A tryptophan sits in a loop of the target, UPF0125 protein HN900_21705 from a Gammaproteobacteria bacterium, with a methionine beside it. An 80-residue helical minibinder is modelled against this site. All structures and outcomes described here are computed predictions, not laboratory measurements.

Target sequence: MIEETVAIEVAFAVPEKQQVIQLEVPFGTLIRDAVRLSCIESHFPSYDLSALPVGVWMEVKPQAYVVQSGDRVQIYRSLITNAKDARRRRAETQTSKETQANKKT

Starting binder: SSLVEEAEEVRREIAPRLKALVESGVISKEDKSELYDLQDKMAYLLQEVEETGSEEAFEELLKAKKIIDQKIESIKKANQ

Backbone model:
């Protein structure tokens, strides 16, 4: 029972505004759900935060990442072009940065 | 662009060092807060380089990296 929640922060910064929200979420909460639960999007109505990458300690995390106590979940303000650029780079099959055997093992 | 790739090298060098320091459990609340602020500045600049390819943004990213490197070293010395 005592370990039912973890304390985290959710942060987003653009040139004109920064917000950091402290919240407790259920243990096992996925990173994108933590962002939703924080309600940080209501502070940035001109941005679609659901379309932006999220991460911890400058590392973009996959949807399956479970937030840990003390995490500051950052939403990165990359333009849509960053997502398109990453997809295009993978489609071009660059060997030095592939997610294949060089990363997982 | 080569600047985007160089910026990724900076991220890959710094991120695991920050993670290891925080996981060590020896940093003060004040130092942790400062590291978060520096990390946020680096993340902002990294995104500027990725979006624009700007040499000016990359130079600012390197300055931020140097400050983080110095802070990490300072914390490590204080806790040895």
């Amino acid at each position: 029972m005592i370990e039912e929640t973890v304390a985290i922060e959710v942060a987003f910064a653009v040139p004109e505004k920064q917000q950091v929200i402290q919240l407790e979420v259920p243990f096992g909460t996925l990173i994108r759900d933590a962002v939703r639960l924080s309600c940080i999007e209501s502070h940035f109505p001109s941005y679609d935060l659901s379309a932006l990458p999220v991460g911890v300690w400058m590392e973009v995390k996959p949807q399956a990442y479970v937030v840990q106590s003390g995490d500051r979940v950052q939403i990165y303000r990359s333009l849509i072009t960053n997502a398109k650029d990453a997809r295009r780079r993978r489609a071009e099959t660059q060997t030095s940065k592939e997610t294949q055997a060089n990363k997982k093992t | 662009s080569s600047l985007v790739e160089e910026a990724e090298e900076v991220r890959r060098e710094i991120a695991p060092r920050l993670k290891a320091l925080v996981e060590s459990g020896v940093i003060s609340k004040e130092d942790k807060s400062e590291l978060y602020d520096l990390q946020d500045k680096m993340a902002y600049l990294l995104q500027e380089v990725e979006e624009t390819g700007s040499e000016e943004a990359f130079e600012e990213l390197l300055k931020a990296k140097k400050i983080i490197d110095q802070k990490i070293e300072s914390i490590k010395k204080a806790n040895q």

At the start, the binder's second helix makes most of the contacts, reaching target Trp57, Met58, Arg72 and Arg77, among others. Each mutant of the binder is compared with the parent, the best design so far, and its substitutions are kept only if it comes out ahead.

## Mutant 1: A15S and E50D

Binder Ala15, in helix 1, grazes target Trp57 and Met58, while Glu50, in helix 2, brushes target Asn82. Together, A15S and E50D are computed to be favorable and enter the parent. Ser15 hydrogen-bonds to the backbone of target Trp57, and Asp50 forms a hydrogen bond with target Ser78 and a salt bridge with target Arg90. Either substitution could account for the gain.

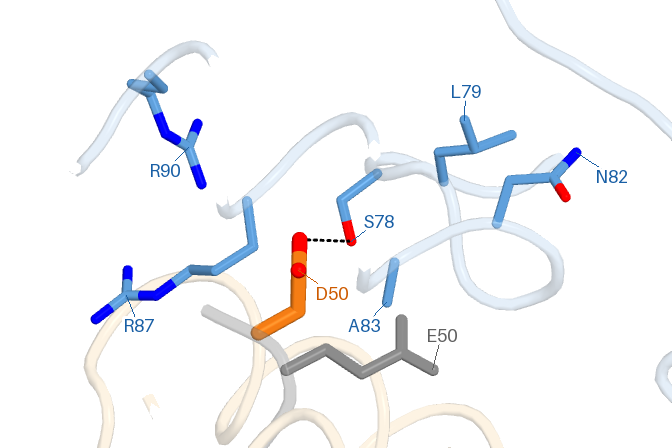
E50D near target Ser78, Asn82 and Arg90, with the old side chain gray, the new one orange and target residues blue. In every panel, a dashed line is a polar contact in that particular model; the text counts only contacts that most of the models share.

## Mutant 2: E8A

E8A trims a helix 1 glutamate that only skims target Ile80 and Thr81. The modelled interaction gets weaker. Ala8 makes no lasting contact, and binder Arg11 leaves target Thr81, so the glutamate may help position its neighbor.

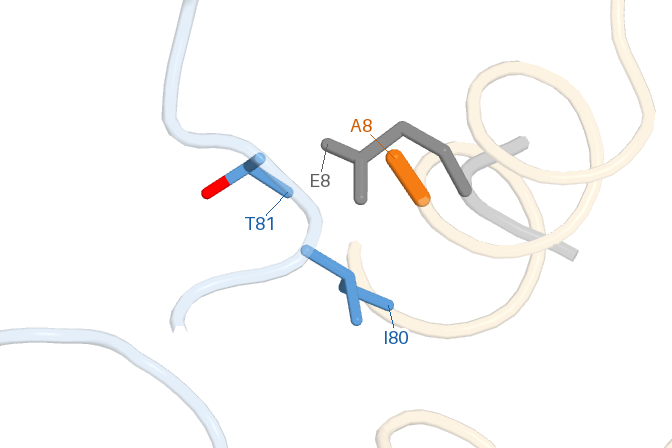
E8A beside target Ile80 and Thr81.

## Mutant 3: M42E

Binder Met42, in helix 2, rests against target Met58. M42E is predicted to be harmful. Glu42 hardly reaches that methionine, and binder Ile14 and Lys19 lose their packing on the same loop. A carboxylate probably suits this greasy patch poorly.

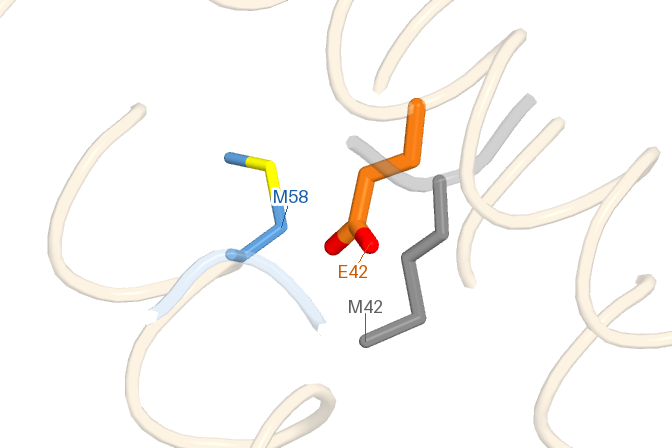
M42E next to target Met58.

## Mutant 4: Y36N

In helix 2, Tyr36 lies against target Trp57, Asp71 and Arg72, hydrogen-bonding to the tryptophan and the backbone of target Gly70 and Arg72. Y36N comes out ahead in the prediction and is kept. Asn36 still touches Trp57 and Arg72, and binder Asp40 now packs against that arginine too. Binder Asp50 gains a salt bridge to target Arg89, though Gln39 loses target Met58 and Gln74. The smaller side chain may let the helix settle better.

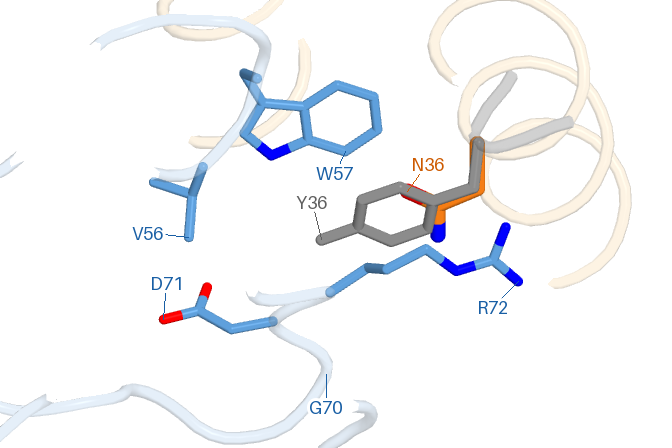
Y36N among target Trp57, Gly70, Asp71 and Arg72.

## Mutant 5: K19Y and A43I

Binder Lys19, in helix 1, touches target Trp57 and pairs with target Glu59, close to target Lys61; Ala43, in helix 2, meets target Met58. K19Y with A43I is computed to be unfavorable. Tyr19 adds target Val56 and a hydrogen bond to Lys61, while Ile43 extends to target Gln74 and Tyr76. Lost salt bridges, including the one to Glu59, may outweigh the extra packing.

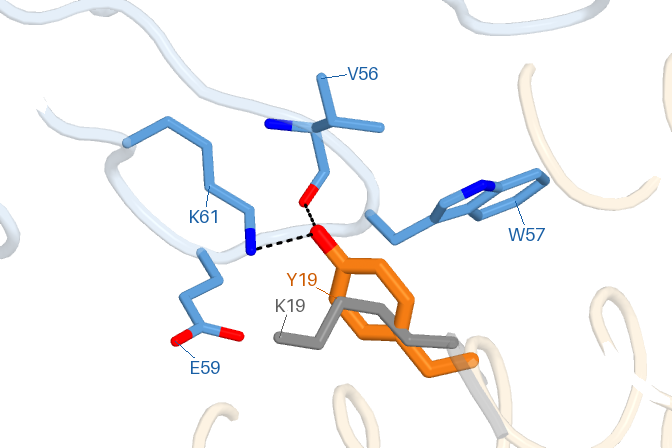
K19Y with target Val56, Trp57, Glu59 and Lys61.

## Mutant 6: E8V and D50E

In this parent, Glu8 lies against target Ile80 and Asn82, and Asp50 engages target Ser78, Ile80 and Arg89. The mutant carrying E8V and D50E comes out behind in the prediction. Val8 adds target Ala83, while Glu50 keeps the salt bridge but drops the hydrogen bond to Ser78. That bond or the charge at position 8 could be the cost.

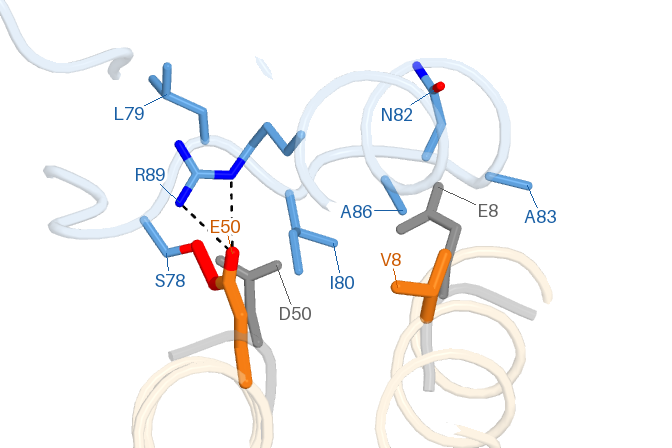
D50E and E8V near target Ser78, Ile80, Asn82 and Arg89.

## Mutant 7: S1R and E5S

S1R alters the binder's first residue, which has no stable partner, and E5S removes a helix 1 glutamate paired with target Arg90. The combination is predicted to be damaging. Neither new residue holds onto the target, and binder Asp50 loses its bridge to target Arg89. A more positive binder plausibly suits this arginine-rich stretch less well.

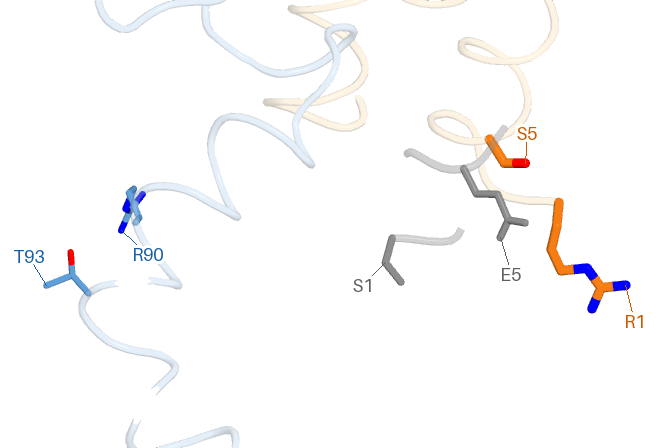
E5S and S1R with target Arg90 and Thr93.

## Mutant 8: Y44F

Y44F takes the hydroxyl from a helix 2 tyrosine resting on target Val14 and Pro15. It is predicted to be tolerated, with no clear gain, so the parent stays. Phe44 still covers Pro15, suggesting that the ring does most of the work.

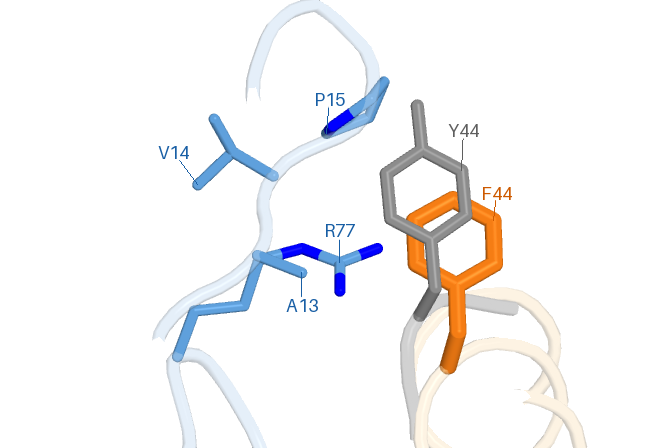
Y44F beside target Val14 and Pro15.

## Mutant 9: Q39R

Binder Gln39, in helix 2, leans on target Trp57. With Q39R, the modelled interaction gets much weaker. Arg39 still reaches the tryptophan but sits near target Arg72. The binder shifts, breaking the bridge from its Lys19 to target Glu59. Charge repulsion and added length are likely causes.

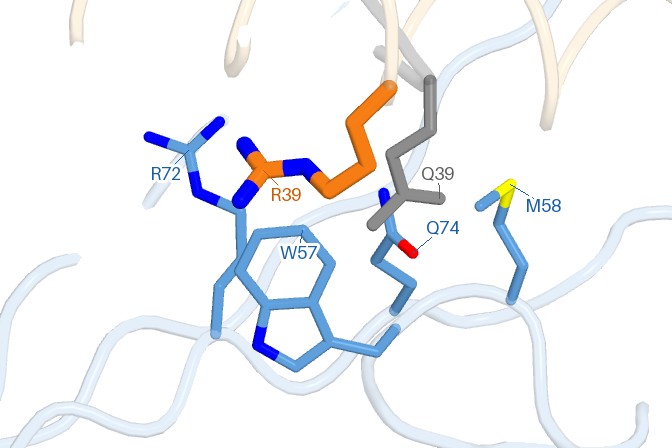
Q39R among target Trp57, Met58, Arg72 and Gln74.

## Mutant 10: E8L and E51K

Binder Glu8 contacts target Ile80 and Asn82, while Glu51, in helix 2, forms a salt bridge with target Arg77. E8L with E51K is computed to be strongly unfavorable. Leu8 moves to target Leu79, and Lys51 touches Ile80 but brings positive charge close to Arg77. Turning attraction into repulsion probably hurts, although E8L may contribute.

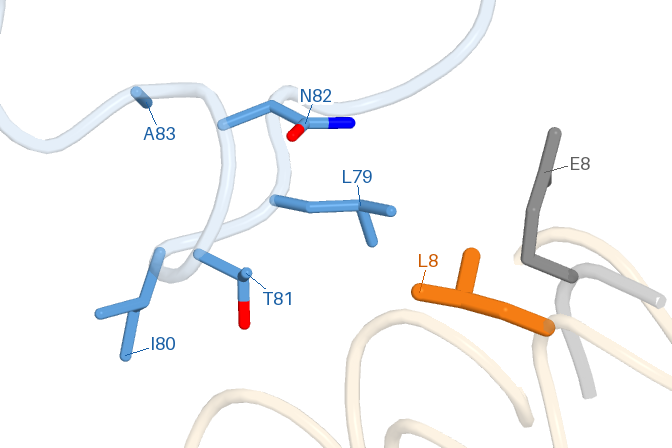
E8L near target Leu79, Ile80 and Asn82.

## Mutant 11: L35E and D40K

In helix 2, Leu35 packs against target Trp57, and Asp40 pairs with target Arg72 and hydrogen-bonds to target Gln74. L35E with D40K is predicted to be severely damaging. The binder can no longer be placed reliably, so its new contacts are unknown. An acid against the tryptophan and a lysine facing the arginine are both plausible causes.

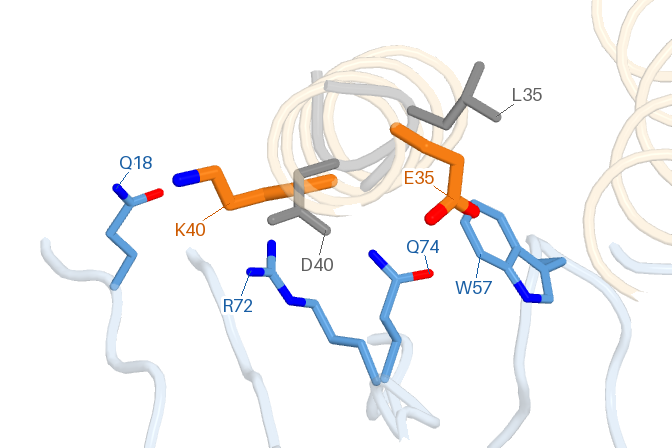
D40K and L35E laid onto the parent's pose, near target Trp57, Arg72 and Gln74.

## Mutant 12: Q39S

Q39S shortens the binder glutamine that leans on target Trp57. It is predicted to be advantageous and joins the parent. Ser39 keeps that contact and hydrogen-bonds to target Gln74, although binder Asp50 loses its bridge to target Arg89. A small, neutral side chain seems to fit where arginine does not.

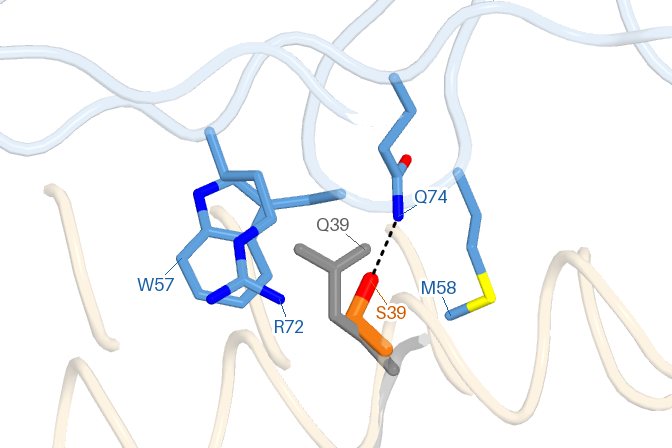
Q39S among target Trp57, Met58, Arg72 and Gln74.

## Mutant 13: E8I and L18D

Binder Glu8 now rests on target Thr81, and Leu18, also in helix 1, on target Trp57. E8I with L18D comes out far behind in the prediction. Ile8 meets target Leu79, Asp18 has no settled partner, and the binder moves, losing the hydrogen bonds from its Arg11 and Ser15 to the target backbone. Removing hydrophobic cover from the tryptophan is a likely cause, though the substitutions are not separated.

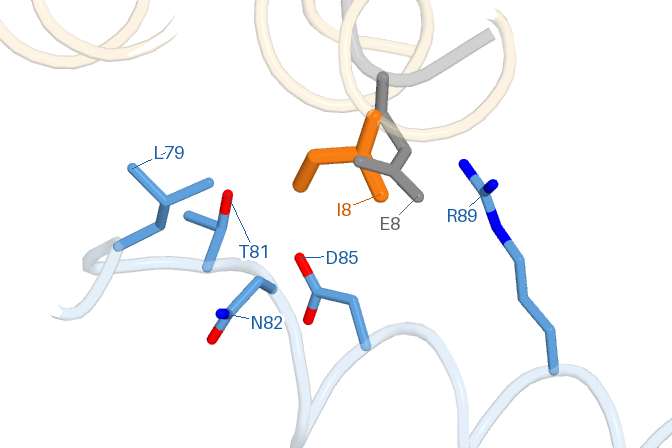
E8I near target Leu79, Thr81 and Asn82.

## Mutant 14: R11S and Y44F

Binder Arg11, in helix 1, lies along target Met58 and hydrogen-bonds to its backbone; Tyr44 covers target Ala13, Val14 and Pro15. R11S with Y44F is predicted to be very harmful. Ser11 scarcely reaches Met58, and binder Ile14 loses it too. Since Phe44 keeps the ring's contacts and is tolerated in an earlier parent, R11S is the probable cause.

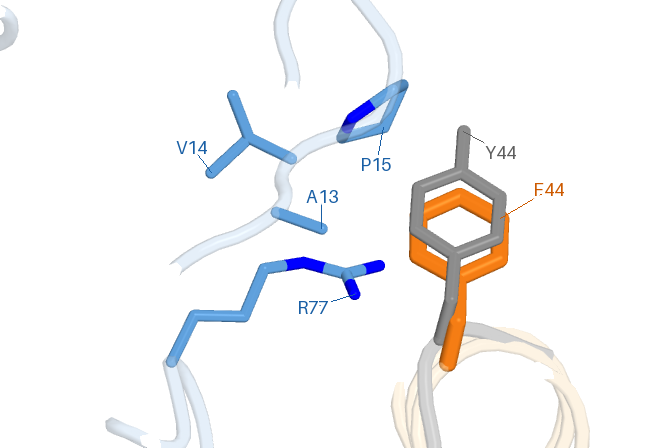
Y44F with target Ala13, Val14 and Pro15.

## Mutant 15: D37W

D37W replaces a helix 2 aspartate paired with target Arg72. The modelled interaction probably gets weaker. Trp37 only brushes target Gln18 and Arg72, apparently a poor exchange for a salt bridge.

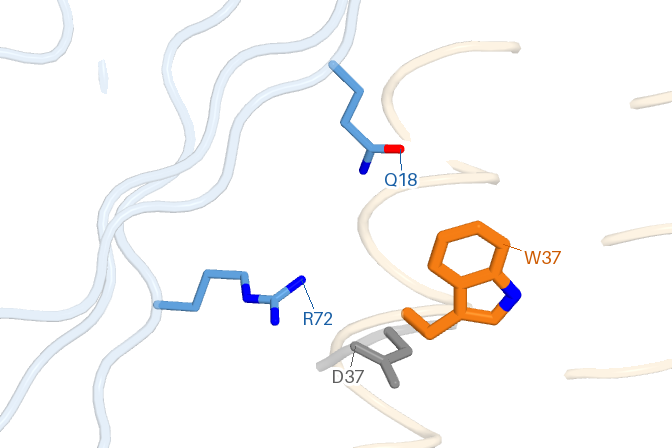
D37W beside target Gln18 and Arg72.

## Mutant 16: V22Y and D40Q

Binder Val22, in helix 1, touches target Trp57, while Asp40 bridges to target Arg72. V22Y with D40Q is computed to be unfavorable. Tyr22 keeps the tryptophan contact and hydrogen-bonds to the backbone of target Ser69; Gln40 offers Arg72 a hydrogen bond without a countercharge. The lost charge may be responsible, as may the bulk at position 22.

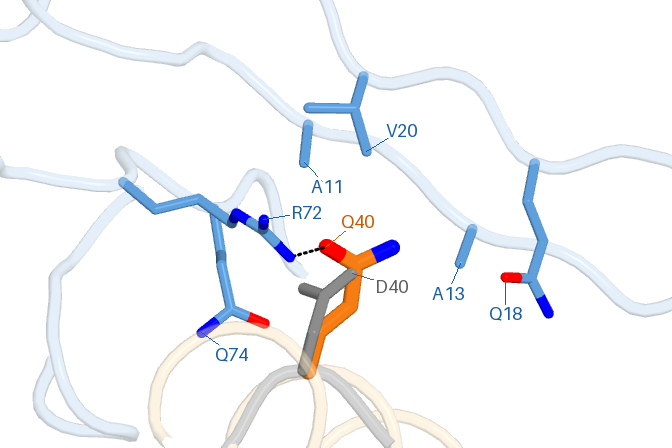
D40Q near target Arg72 and Gln74.

## Mutant 17: V22S and Q70E

V22S changes the same valine beside target Trp57, and Q70E a helix 3 glutamine with no regular target contact. The pair is predicted to be helpful and is carried forward. Ser22 still touches the tryptophan, binder Lys19 leaves it, and Glu70 finds no target partner. These contacts do not explain the gain.

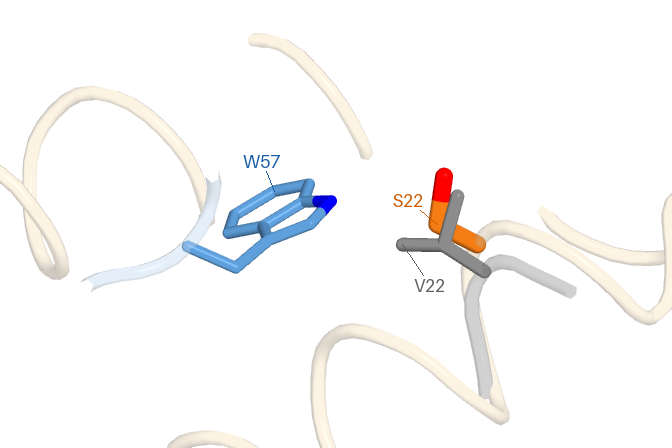
V22S next to target Trp57.

## Mutant 18: Y44F

Y44F returns in the new parent, where Tyr44 covers target Ala13, Val14 and Pro15. It is predicted to be harmless but no better, so tyrosine stays. Phe44 makes the same contacts, again suggesting a dispensable hydroxyl.

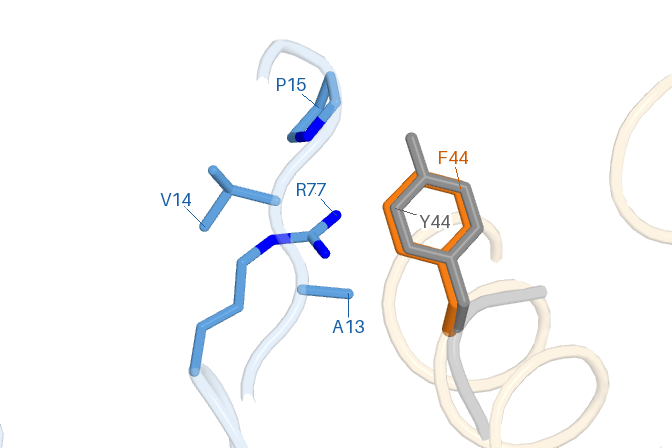
Y44F beside target Ala13, Val14 and Pro15.

## Mutant 19: E48Q and E51R

Binder Glu48 and Glu51, in helix 2, both form salt bridges with target Arg77. E48Q with E51R comes out behind in the prediction. Gln48 merely grazes target Pro15, Arg51 sets like charge near Arg77, and binder Gln47 loses its hold on target Tyr76 and Ser78. As with E51K, the arginine appears to need acidic partners.

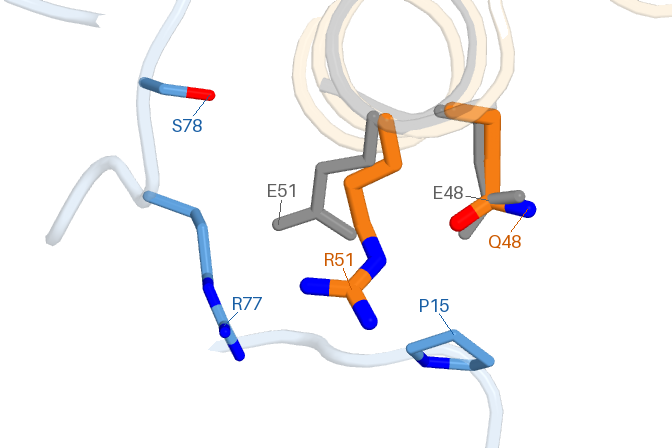
E51R and E48Q near target Pro15, Arg77 and Ser78.

## What the predictions favor

The best design is mutant 17, which carries A15S, V22S, Y36N, Q39S, E50D and Q70E. It comes out far ahead of the start in the prediction, with a confidently modelled interface.

Final binder: SSLVEEAEEVRREISPRLKALSESGVISKEDKSELNDLSDKMAYLLQEVDETGSEEAFEELLKAKKIIDEKIESIKKANQ

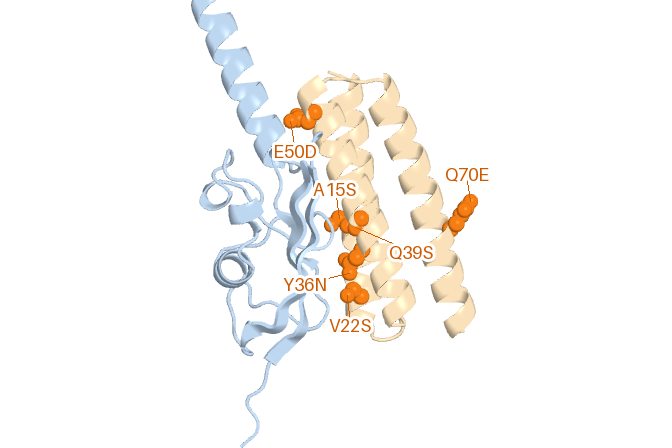
The final complex, with the target pale blue, the binder pale orange and side chains that differ from the start as orange spheres.

The predictions favor hydrophobic cover for the target's tryptophan loop: binder Leu18 and Leu35 on target Trp57, and binder Ile14 and Met42 on target Met58. Binder Arg11 and Ser15 add hydrogen bonds to that loop's backbone. Nearby, compact polar side chains are preferred at binder positions 36 and 39, and possibly 22.

They also favor acids facing the target's arginines, with binder Asp37 and Asp40 at target Arg72, and binder Glu48 and Glu51 at target Arg77. Binder Gln47 holds the adjacent target backbone, and either tyrosine or phenylalanine serves at position 44, over target Pro15.

The predictions discourage positive charge near those arginines, acids in place of the hydrophobic cover, and shortening binder Arg11. Every mutant replacing binder Glu8 also falls behind, though only E8A tests that position alone.